# Editing an antibody against a FeoB-type G domain

The target was a bacterial FeoB-type G domain-containing protein.

Target sequence: MNIVLVGNPNVGKSVIFNALTGKYVTVSNYPGTTVEVAKGVGKFSGHTLSVIDTPGVNSLTAHSEDEKVTKDILSRSDISAIVQVADSKNMKRSLLLTLELMELNIPLVLNLK

Starting antibody Fv, with heavy (HC) and light (LC) chains each numbered sequentially: VH: EVQLQESGAELMKPGASVKISCKATGYNITTRAIEWIKQRPGHSLEWIGEINASTGRTYYNEKVKGKVTFTADASSNTAYMQLSSLTSEDSAVYYCARKDDGFDYWGQGTTLTVSS VL: DIELTQSPATLSVTPGDSVSLSCRASQSIIAFLHWYQQKSHESPRLLIKYADDLLSGIPSRFSGSGSGTDFTLSINSVETEDFGVYFCQQTDFGYATFGGGTKLDIK

Here is the predicted structure of the unmutated complex.
């Protein structure tokens, strides 16, 4: 089961990542880039989760390297769900990203902080 | 039941091209990536690459770049791999597989023989 | 590039023996490792995902362990149907690498 974490910069996405993966984490550059991506493995109700923590982005327009990497990760066909970590104090920015994620037709869970 | 059915064995001349098909039944190929794997006699499995049939996105092993092209047809639930400029090094069994965490379902394999 | 080294290359055993097959990664792959069985003239079959998660329908005599760089496939009391070649595989952002395989032969 593959989970991808997405969110705006500085929304505390790493807290959710650590809660899902615990001690089995690595950070490496996304292939062909200098953009760091974290991935890890967690156990959940007798299942093994693969979790990818994408860079913080404000959109999926692919203007920045972080956005290009995030969009490329989200083009994978083996994603079970996207977990968006959102800041309730900046709903416009969060909802704009939410709308773009909804267009991907992948199960989406919104985690508000 | 999920099944992947590959096209039949091929005997080809050097320099030709071949297109191997992988027809899925029991699920929709747009929901899981299709993987392609090469196995030469007496050798290990060699990952060739992946296609996302929903987006058309492909990933290729650098060792086969320019040799291989993946396509998919969602309406026929079929993925394809084309090998070009065939040499004797391309003689192998070629598998397609579905990716769901690991490669959980495999085709029966397509034997390609390239001989003069 | 991540390399997977499997050892031994060949292991000859009698049915009823217990065995362990090794897979070592050239750098940490956490638990992104899968195990496959390939019997003669057959396609590979996925046995274990994420180092230790046994697939449904695979006999409980199979188990996996390890994380980081060192991984083990264990078969408790080998049966005649278990002879064949075993491969480990890692995945990284949609890319994959297979190990060289361990052949499990009858003694």
């Amino acid at each position: 089961m593959n989970i991808v974490l997405v969110g705006n910069p500085n929304v505390g996405k790493s807290v959710i990542f650590n809660a899902l993966t615990g001690k089995y984490v690595t950070v490496s550059n996304y292939p062909g880039t200098t953009v760091e991506v974290a991935k890890g493995v967690g156990k959940f109700s007798g299942h093994t989760l693969s979790v990818i923590d994408t860079p913080g982005v404000n959109s999926l327009t692919a203007h920045s390297e972080d956005e290009k990497v995030t969009k490329d990760i989200l083009s994978r066909s083996d994603i079970s769900a996207i977990v968006q970590v959102a800041d309730s104090k900046n709903m416009k920015r969060s909802l704009l990203l939410t709308l773009e994620l909804m267009e991907l037709n992948i199960p989406l869970v919104l985690n508000l902080k | 039941e999920v099944q992947l059915q590959e096209s039949g064995a091929e005997l080809m001349k050097p320099g030709a091209s071949v297109k191997i098909s992988c027809k899925a039944t029991g699920y929709n190929i747009t929901t899981r990536a299709i993987e392609w794997i090469k196995q030469r006699p007496g050798h290990s499995l060699e990952w060739i690459g992946e296609i996302n049939a929903s987006t058309g996105r492909t990933y290729y092993n650098e060792k086969v770049k320019g040799k291989v092209t993946f396509t998919a047809d969602a309406s026929s639930n079929t993925a394809y791999m084309q090998l070009s400029s065939l040499t004797s090094e391309d003689s192998a069994v070629y598998y397609c597989a579905r990716k769901d965490d690991g490669f959980d379902y495999w085709g029966q394999g397509t034997t390609l023989t390239v001989s003069s | 590039d991540i390399e997977l080294t499997q050892s031994p290359a060949t292991l000859s055993v009698t049915p009823g023996d217990s065995v362990s097959l090794s897979c070592r990664a050239s750098q940490s792959i956490i638990a992104f490792l899968h195990w496959y069985q390939q019997k003669s003239h057959e396609s590979p079959r996925l046995l274990i995902k994420y180092a230790d998660d046994l697939l449904s329908g695979i006999p409980s005599r199979f188990s996996g362990s390890g994380s980081g760089t060192d991984f083990t496939l264990s078969i408790n009391s080998v049966e005649t149907e278990d002879f064949g070649v075993y491969f480990c595989q890692q995945t990284d952002f949609g890319y994959a690498t297979f190990g060289g395989g361990t052949k499990l032969d009858i003694k």

All structures and effects described here were computed rather than measured, and real binding may differ.

## 1. LC Gly94Gln

We began in CDR-L3 with LC Gly94Gln, which was predicted to be harmless but no real help. The glycine had only grazed target Arg76. Glutamine reached out to form a hydrogen bond with target Tyr30, and HC Tyr59 gained one to target Asp72. Why no benefit? Perhaps these bonds merely replaced bonds to water. The starting design remained the incumbent, our best so far.

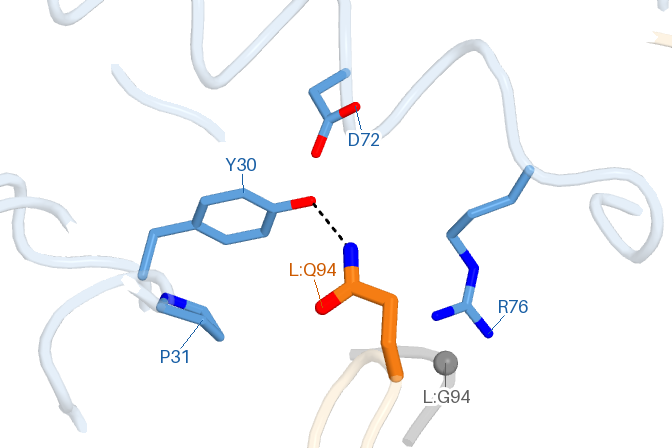
LC Gly94Gln near target Tyr30, Pro31, Asp72 and Arg76, with the old side chain gray, the new one orange and target residues blue. Only one of the repeated predictions is pictured each time, with dashes for its possible hydrogen bonds; the discussion ignores those that don't recur across predictions.

## 2. LC Phe32Val

LC Phe32Val, in CDR-L1, was expected to reduce affinity. The phenylalanine had rested against a target strand at Lys39, Gly40 and Val41. With valine, no reliable binding pose emerged. Glycine leaves a strand's backbone exposed, and a flat ring can cover it well, whereas valine was probably too short. We kept the incumbent.

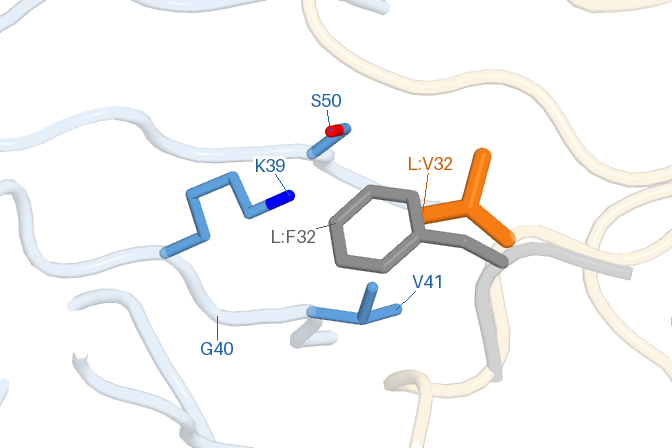
LC Phe32Val beside target Lys39, Gly40, Val41 and Ser50.

## 3. LC Phe32Tyr

At the same position, LC Phe32Tyr was expected to enhance affinity. Tyrosine preserved the packing on target Lys39, Gly40 and Val41, extended it to Ser50, and formed hydrogen bonds with Ser50 and the Gly40 backbone. LC Asp53 also gained a bond to the backbone of target Thr48. The edit added only a hydroxyl, which apparently found polar partners without disturbing the ring. This variant became the incumbent.

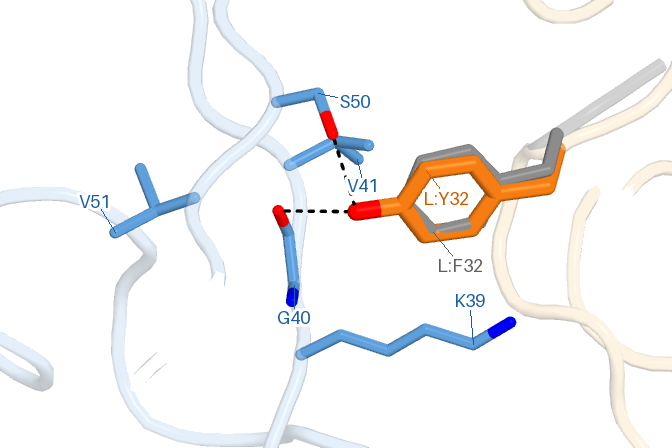
LC Phe32Tyr with target Lys39, Gly40, Val41, Ser50 and Val51.

## 4. HC Glu50Thr

Turning to CDR-H2, HC Glu50Thr left the modelled interface about as good as before. Glutamate had formed a salt bridge with target Arg76, while threonine made no lasting contact. Elsewhere, LC Ile30 gained packing on target Lys39, and LC Asp53 lost its new backbone bond. You might have expected a lost salt bridge to hurt, but this one seemed dispensable, possibly because burying charges has a cost of its own. The incumbent stood.

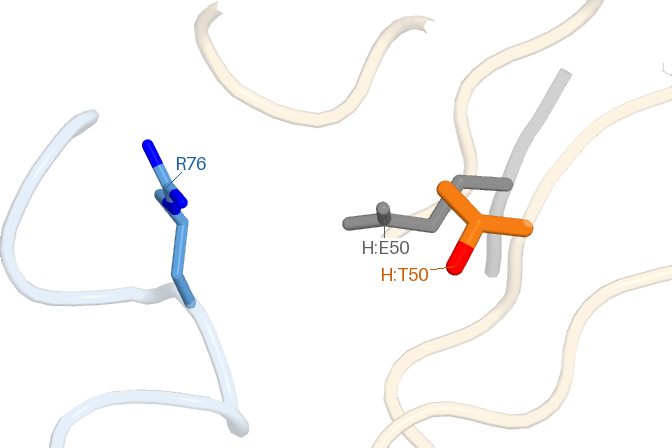
HC Glu50Thr and target Arg76.

## 5. LC Tyr95Pro

LC Tyr95Pro, in CDR-L3, was predicted to be harmless. Tyrosine had leaned on Pro31 in a target loop, and the replacement had no consistent contact. LC Ile30 traded target Val25 for Lys39, and LC Tyr32 stopped packing on target Gly40. The contact with target Pro31 therefore looked secondary, but with nothing gained overall, we retained the tyrosine.

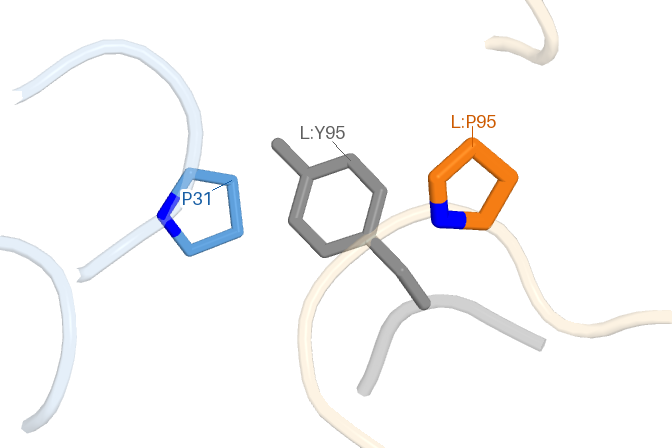
LC Tyr95Pro and target Pro31.

## 6. LC Tyr32Trp

With LC Tyr32Trp, the modelled interface deteriorated sharply. Tyrosine had both covered the target's Lys39 to Val41 stretch and bonded to Gly40 and Ser50. Tryptophan gave no dependable pose, so we could only infer the cause: its larger ring system may not have fitted, and it lacked the hydroxyl. Being aromatic was evidently not enough, and tyrosine stayed.

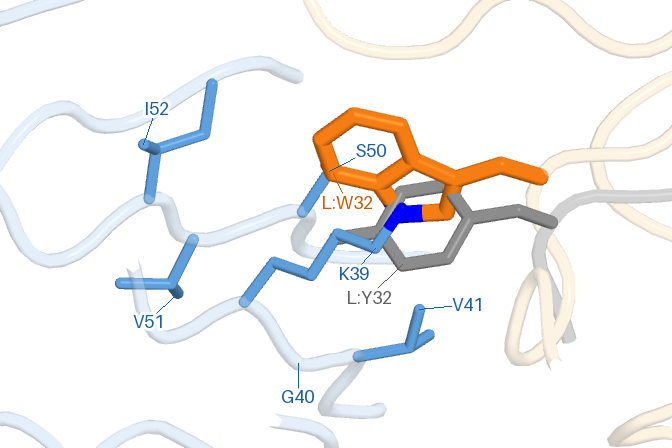
LC Tyr32Trp with target Lys39, Gly40, Val41, Ser50, Val51 and Ile52.

## 7. LC Ile30Arg

Nearby in CDR-L1, LC Ile30Arg was expected to reduce affinity greatly. Isoleucine had packed against target Val25 and Thr26, and with arginine the complex could not be placed with confidence. A long, charged side chain was plausibly a poor substitute for a compact hydrophobic one, especially close to the positive charge of target Lys39. The variant was dropped.

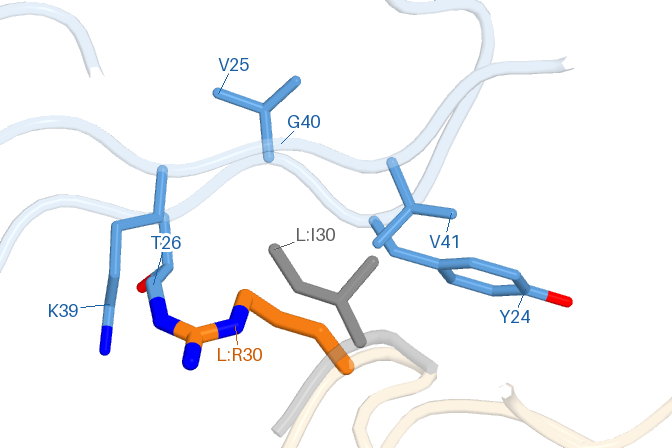
LC Ile30Arg among target Tyr24, Val25, Thr26, Lys39, Gly40 and Val41.

## 8. LC Ala31Leu

One residue along, LC Ala31Leu was predicted to be helpful. Alanine had scarcely reached target Val41, whereas leucine packed against both Val41 and Tyr24. It seems there was unfilled space beside these hydrophobic side chains. The gain came even though LC Asp53 lost its bond to the backbone of target Thr48. This variant, now carrying LC Leu31 and Tyr32, became the incumbent.

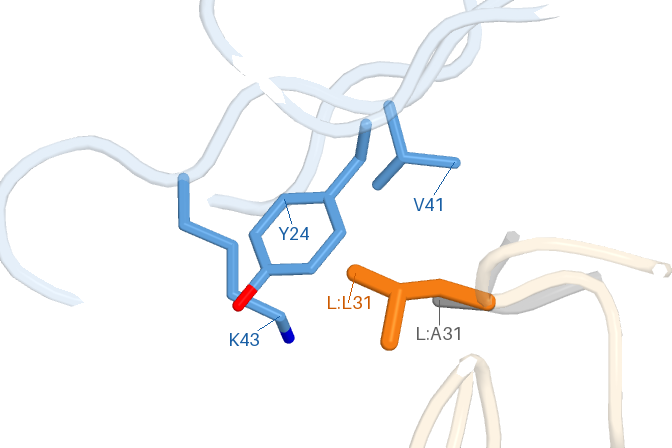
LC Ala31Leu beside target Tyr24, Val41 and Lys43.

## 9. LC Gly94Val

Back in CDR-L3, LC Gly94Val was expected to leave affinity essentially unchanged. Valine turned glycine's glancing contact with target Arg76 into proper packing, and HC Tyr59 gained a hydrogen bond to target Asp72. As with glutamine earlier, new contacts brought no clear advantage, which suggested a tolerant position with little to offer. We kept the glycine.

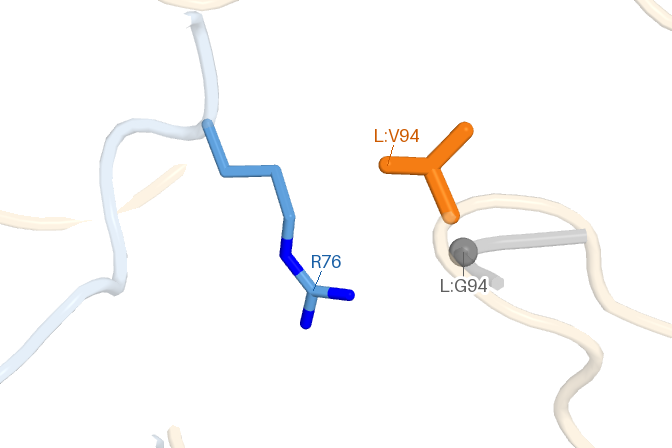
LC Gly94Val and target Arg76.

## 10. HC Asn52Leu

HC Asn52Leu, in CDR-H2, was predicted to be harmful. Asparagine had formed a hydrogen bond with the backbone of target Ser75 and nestled against Ser77. Leucine, similar in size but nonpolar, packed on target Arg76 instead. Its neighbours suffered too: HC Arg57 lost its packing on target Ser75, and HC Tyr59 its bond to the backbone of target Asp72. The amide probably helped position this loop against the end of the target helix. The incumbent held.

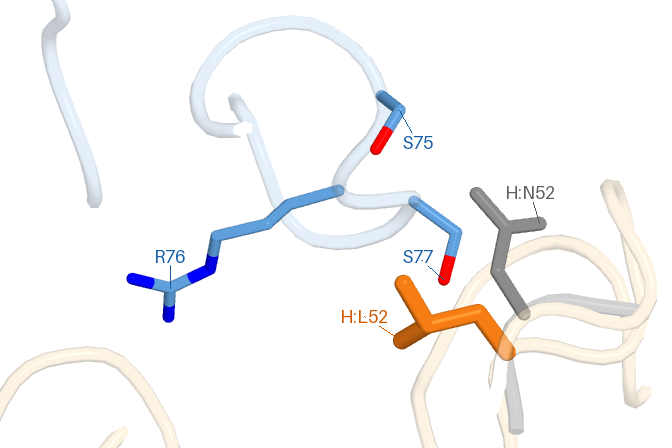
HC Asn52Leu with target Ser75, Arg76 and Ser77.

## 11. LC Tyr32Arg

A large drop in affinity was expected from LC Tyr32Arg. Arginine still formed a hydrogen bond with target Ser50, but gave up tyrosine's packing and its bond to the Gly40 backbone. Further away, LC Phe93 lost target Ile52, LC Tyr95 lost target Pro31, and HC Tyr59 lost its backbone bond to target Asp72. New contacts, including a salt bridge from HC Lys99 to target Asp78, did not compensate. Together with the other edits here, this pointed to a need for a ring of just the right size. Tyrosine remained.

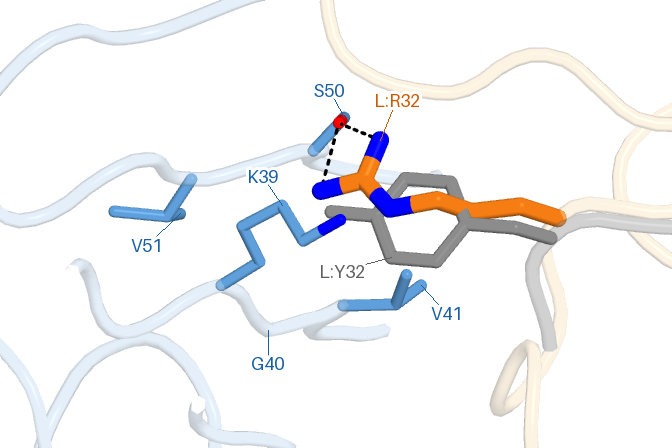
LC Tyr32Arg with target Lys39, Gly40, Val41, Ser50 and Val51.

## 12. HC Tyr59Trp

The modelled interface improved with HC Tyr59Trp, in CDR-H2. Tyrosine had packed on target Asp72 and bonded to its backbone. Tryptophan also formed a hydrogen bond with Asp72, and spread its packing across target Asp72, Ser75 and Arg76, although HC Arg57 stopped packing on Ser75. Unlike LC position 32, this site apparently had room for a broad ring, whose NH could still donate a hydrogen bond. We carried this variant forward as the incumbent.

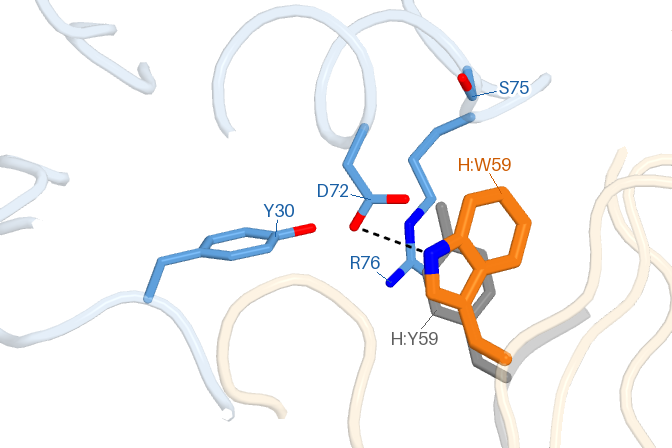
HC Tyr59Trp with target Tyr30, Asp72, Ser75 and Arg76.

## 13. LC Tyr50Gly

In CDR-L2, LC Tyr50Gly was predicted to be harmful. The ring had lain against target Thr48 and Ser50, and glycine offered no stable contact in its place. LC Asp53 lost its hydrogen bond to target Thr48, and LC Tyr32 its packing on target Gly40. Meanwhile, HC Asp101 switched its bond from the backbone of target Met1 to Asn2, and LC Ile30 picked up target Lys39. The tyrosine had likely both covered the strand and supported its neighbours, so it stayed.

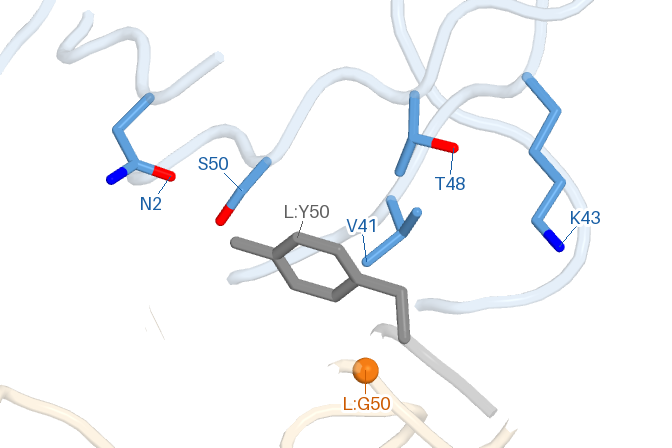
LC Tyr50Gly with target Asn2, Val41, Lys43, Thr48 and Ser50.

## 14. LC Asp92Lys

LC Asp92Lys, a charge reversal in CDR-L3, made the modelled interface deteriorate severely. Aspartate had formed a salt bridge with target Lys39, while lysine only brushed Lys39 and Thr26. The losses spread to the HC Glu50 salt bridge with target Arg76, the HC Trp59 bond to target Asp72, and the LC Ile30 packing on target Gly40. Repulsion between the lysines may have shifted the whole antibody, though this edit could not separate repulsion from simple loss of the bridge. We kept the aspartate.

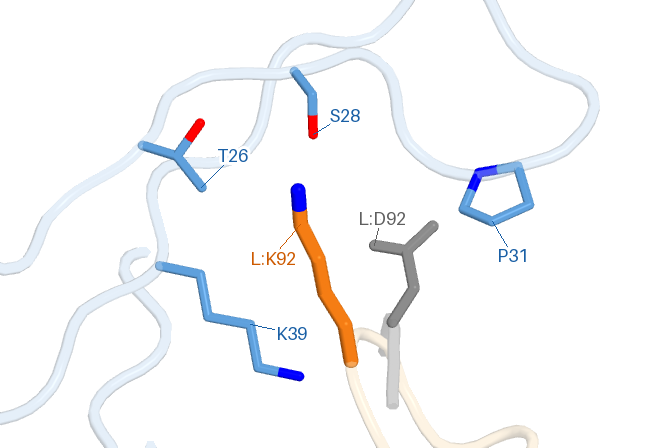
LC Asp92Lys with target Thr26, Ser28, Pro31 and Lys39.

## 15. HC Ala33Ser

No appreciable change in affinity was expected from HC Ala33Ser, in CDR-H1. Alanine already used its backbone to form a hydrogen bond with target Ser77. Serine kept that bond and added another through its hydroxyl, perhaps gaining no more than it gave up in bonding to water. The incumbent was unchanged.

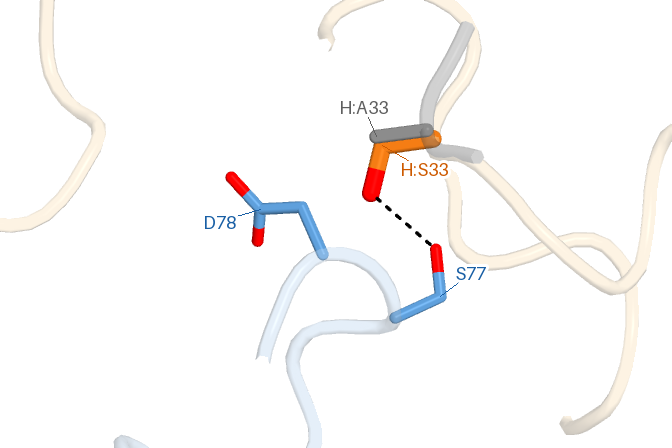
HC Ala33Ser beside target Ser77 and Asp78.

## What this target wants

The best design combined LC Phe32Tyr, LC Ala31Leu and HC Tyr59Trp. It was predicted to be far better than the start, and its interface was modelled with confidence.

Final sequences: VH: EVQLQESGAELMKPGASVKISCKATGYNITTRAIEWIKQRPGHSLEWIGEINASTGRTWYNEKVKGKVTFTADASSNTAYMQLSSLTSEDSAVYYCARKDDGFDYWGQGTTLTVSS VL: DIELTQSPATLSVTPGDSVSLSCRASQSIILYLHWYQQKSHESPRLLIKYADDLLSGIPSRFSGSGSGTDFTLSINSVETEDFGVYFCQQTDFGYATFGGGTKLDIK

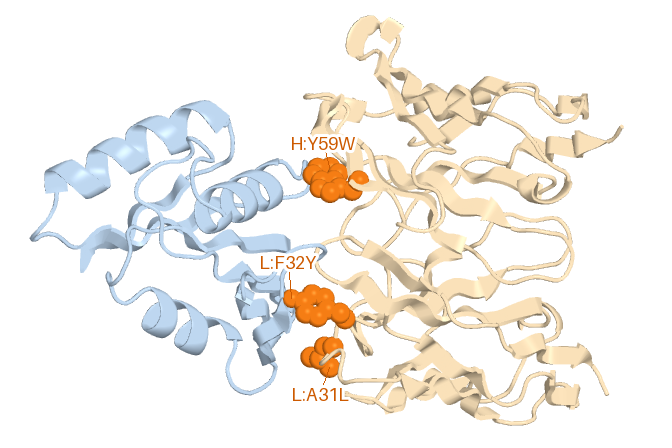
The final complex, with the target pale blue, the antibody pale orange and side chains that differ from the start as orange spheres.

So what did the predictions favor? On the target's strands, they favored close-fitting packing. LC position 32 did best with tyrosine, its ring over target Lys39 to Val41 and its hydroxyl paired with Gly40 and Ser50. Hydrophobic LC Ile30 and Leu31 covered the patch around target Tyr24, Val25 and Val41. LC Tyr50 supplied a ring against target Thr48 and Ser50, and LC Asp92 a negative charge opposite target Lys39.

Around target Asp72 to Ser77, they favored a small polar amide at HC position 52 and tryptophan at HC position 59. Other contacts, such as LC Phe93 against target Tyr30, Pro31 and Val37, or the salt bridges from LC Asp52 to target Lys43 and HC Arg57 to target Asp72, were present but never tested by an edit.

The edits tried at LC 94 and 95 and at HC 33 and 50 made little difference, even when contacts were added. The predictions argued against positive charge at LC 30, 32 or 92, against valine or tryptophan at LC 32, against stripping the ring from LC 50, and against replacing the amide at HC 52 with a nonpolar side chain.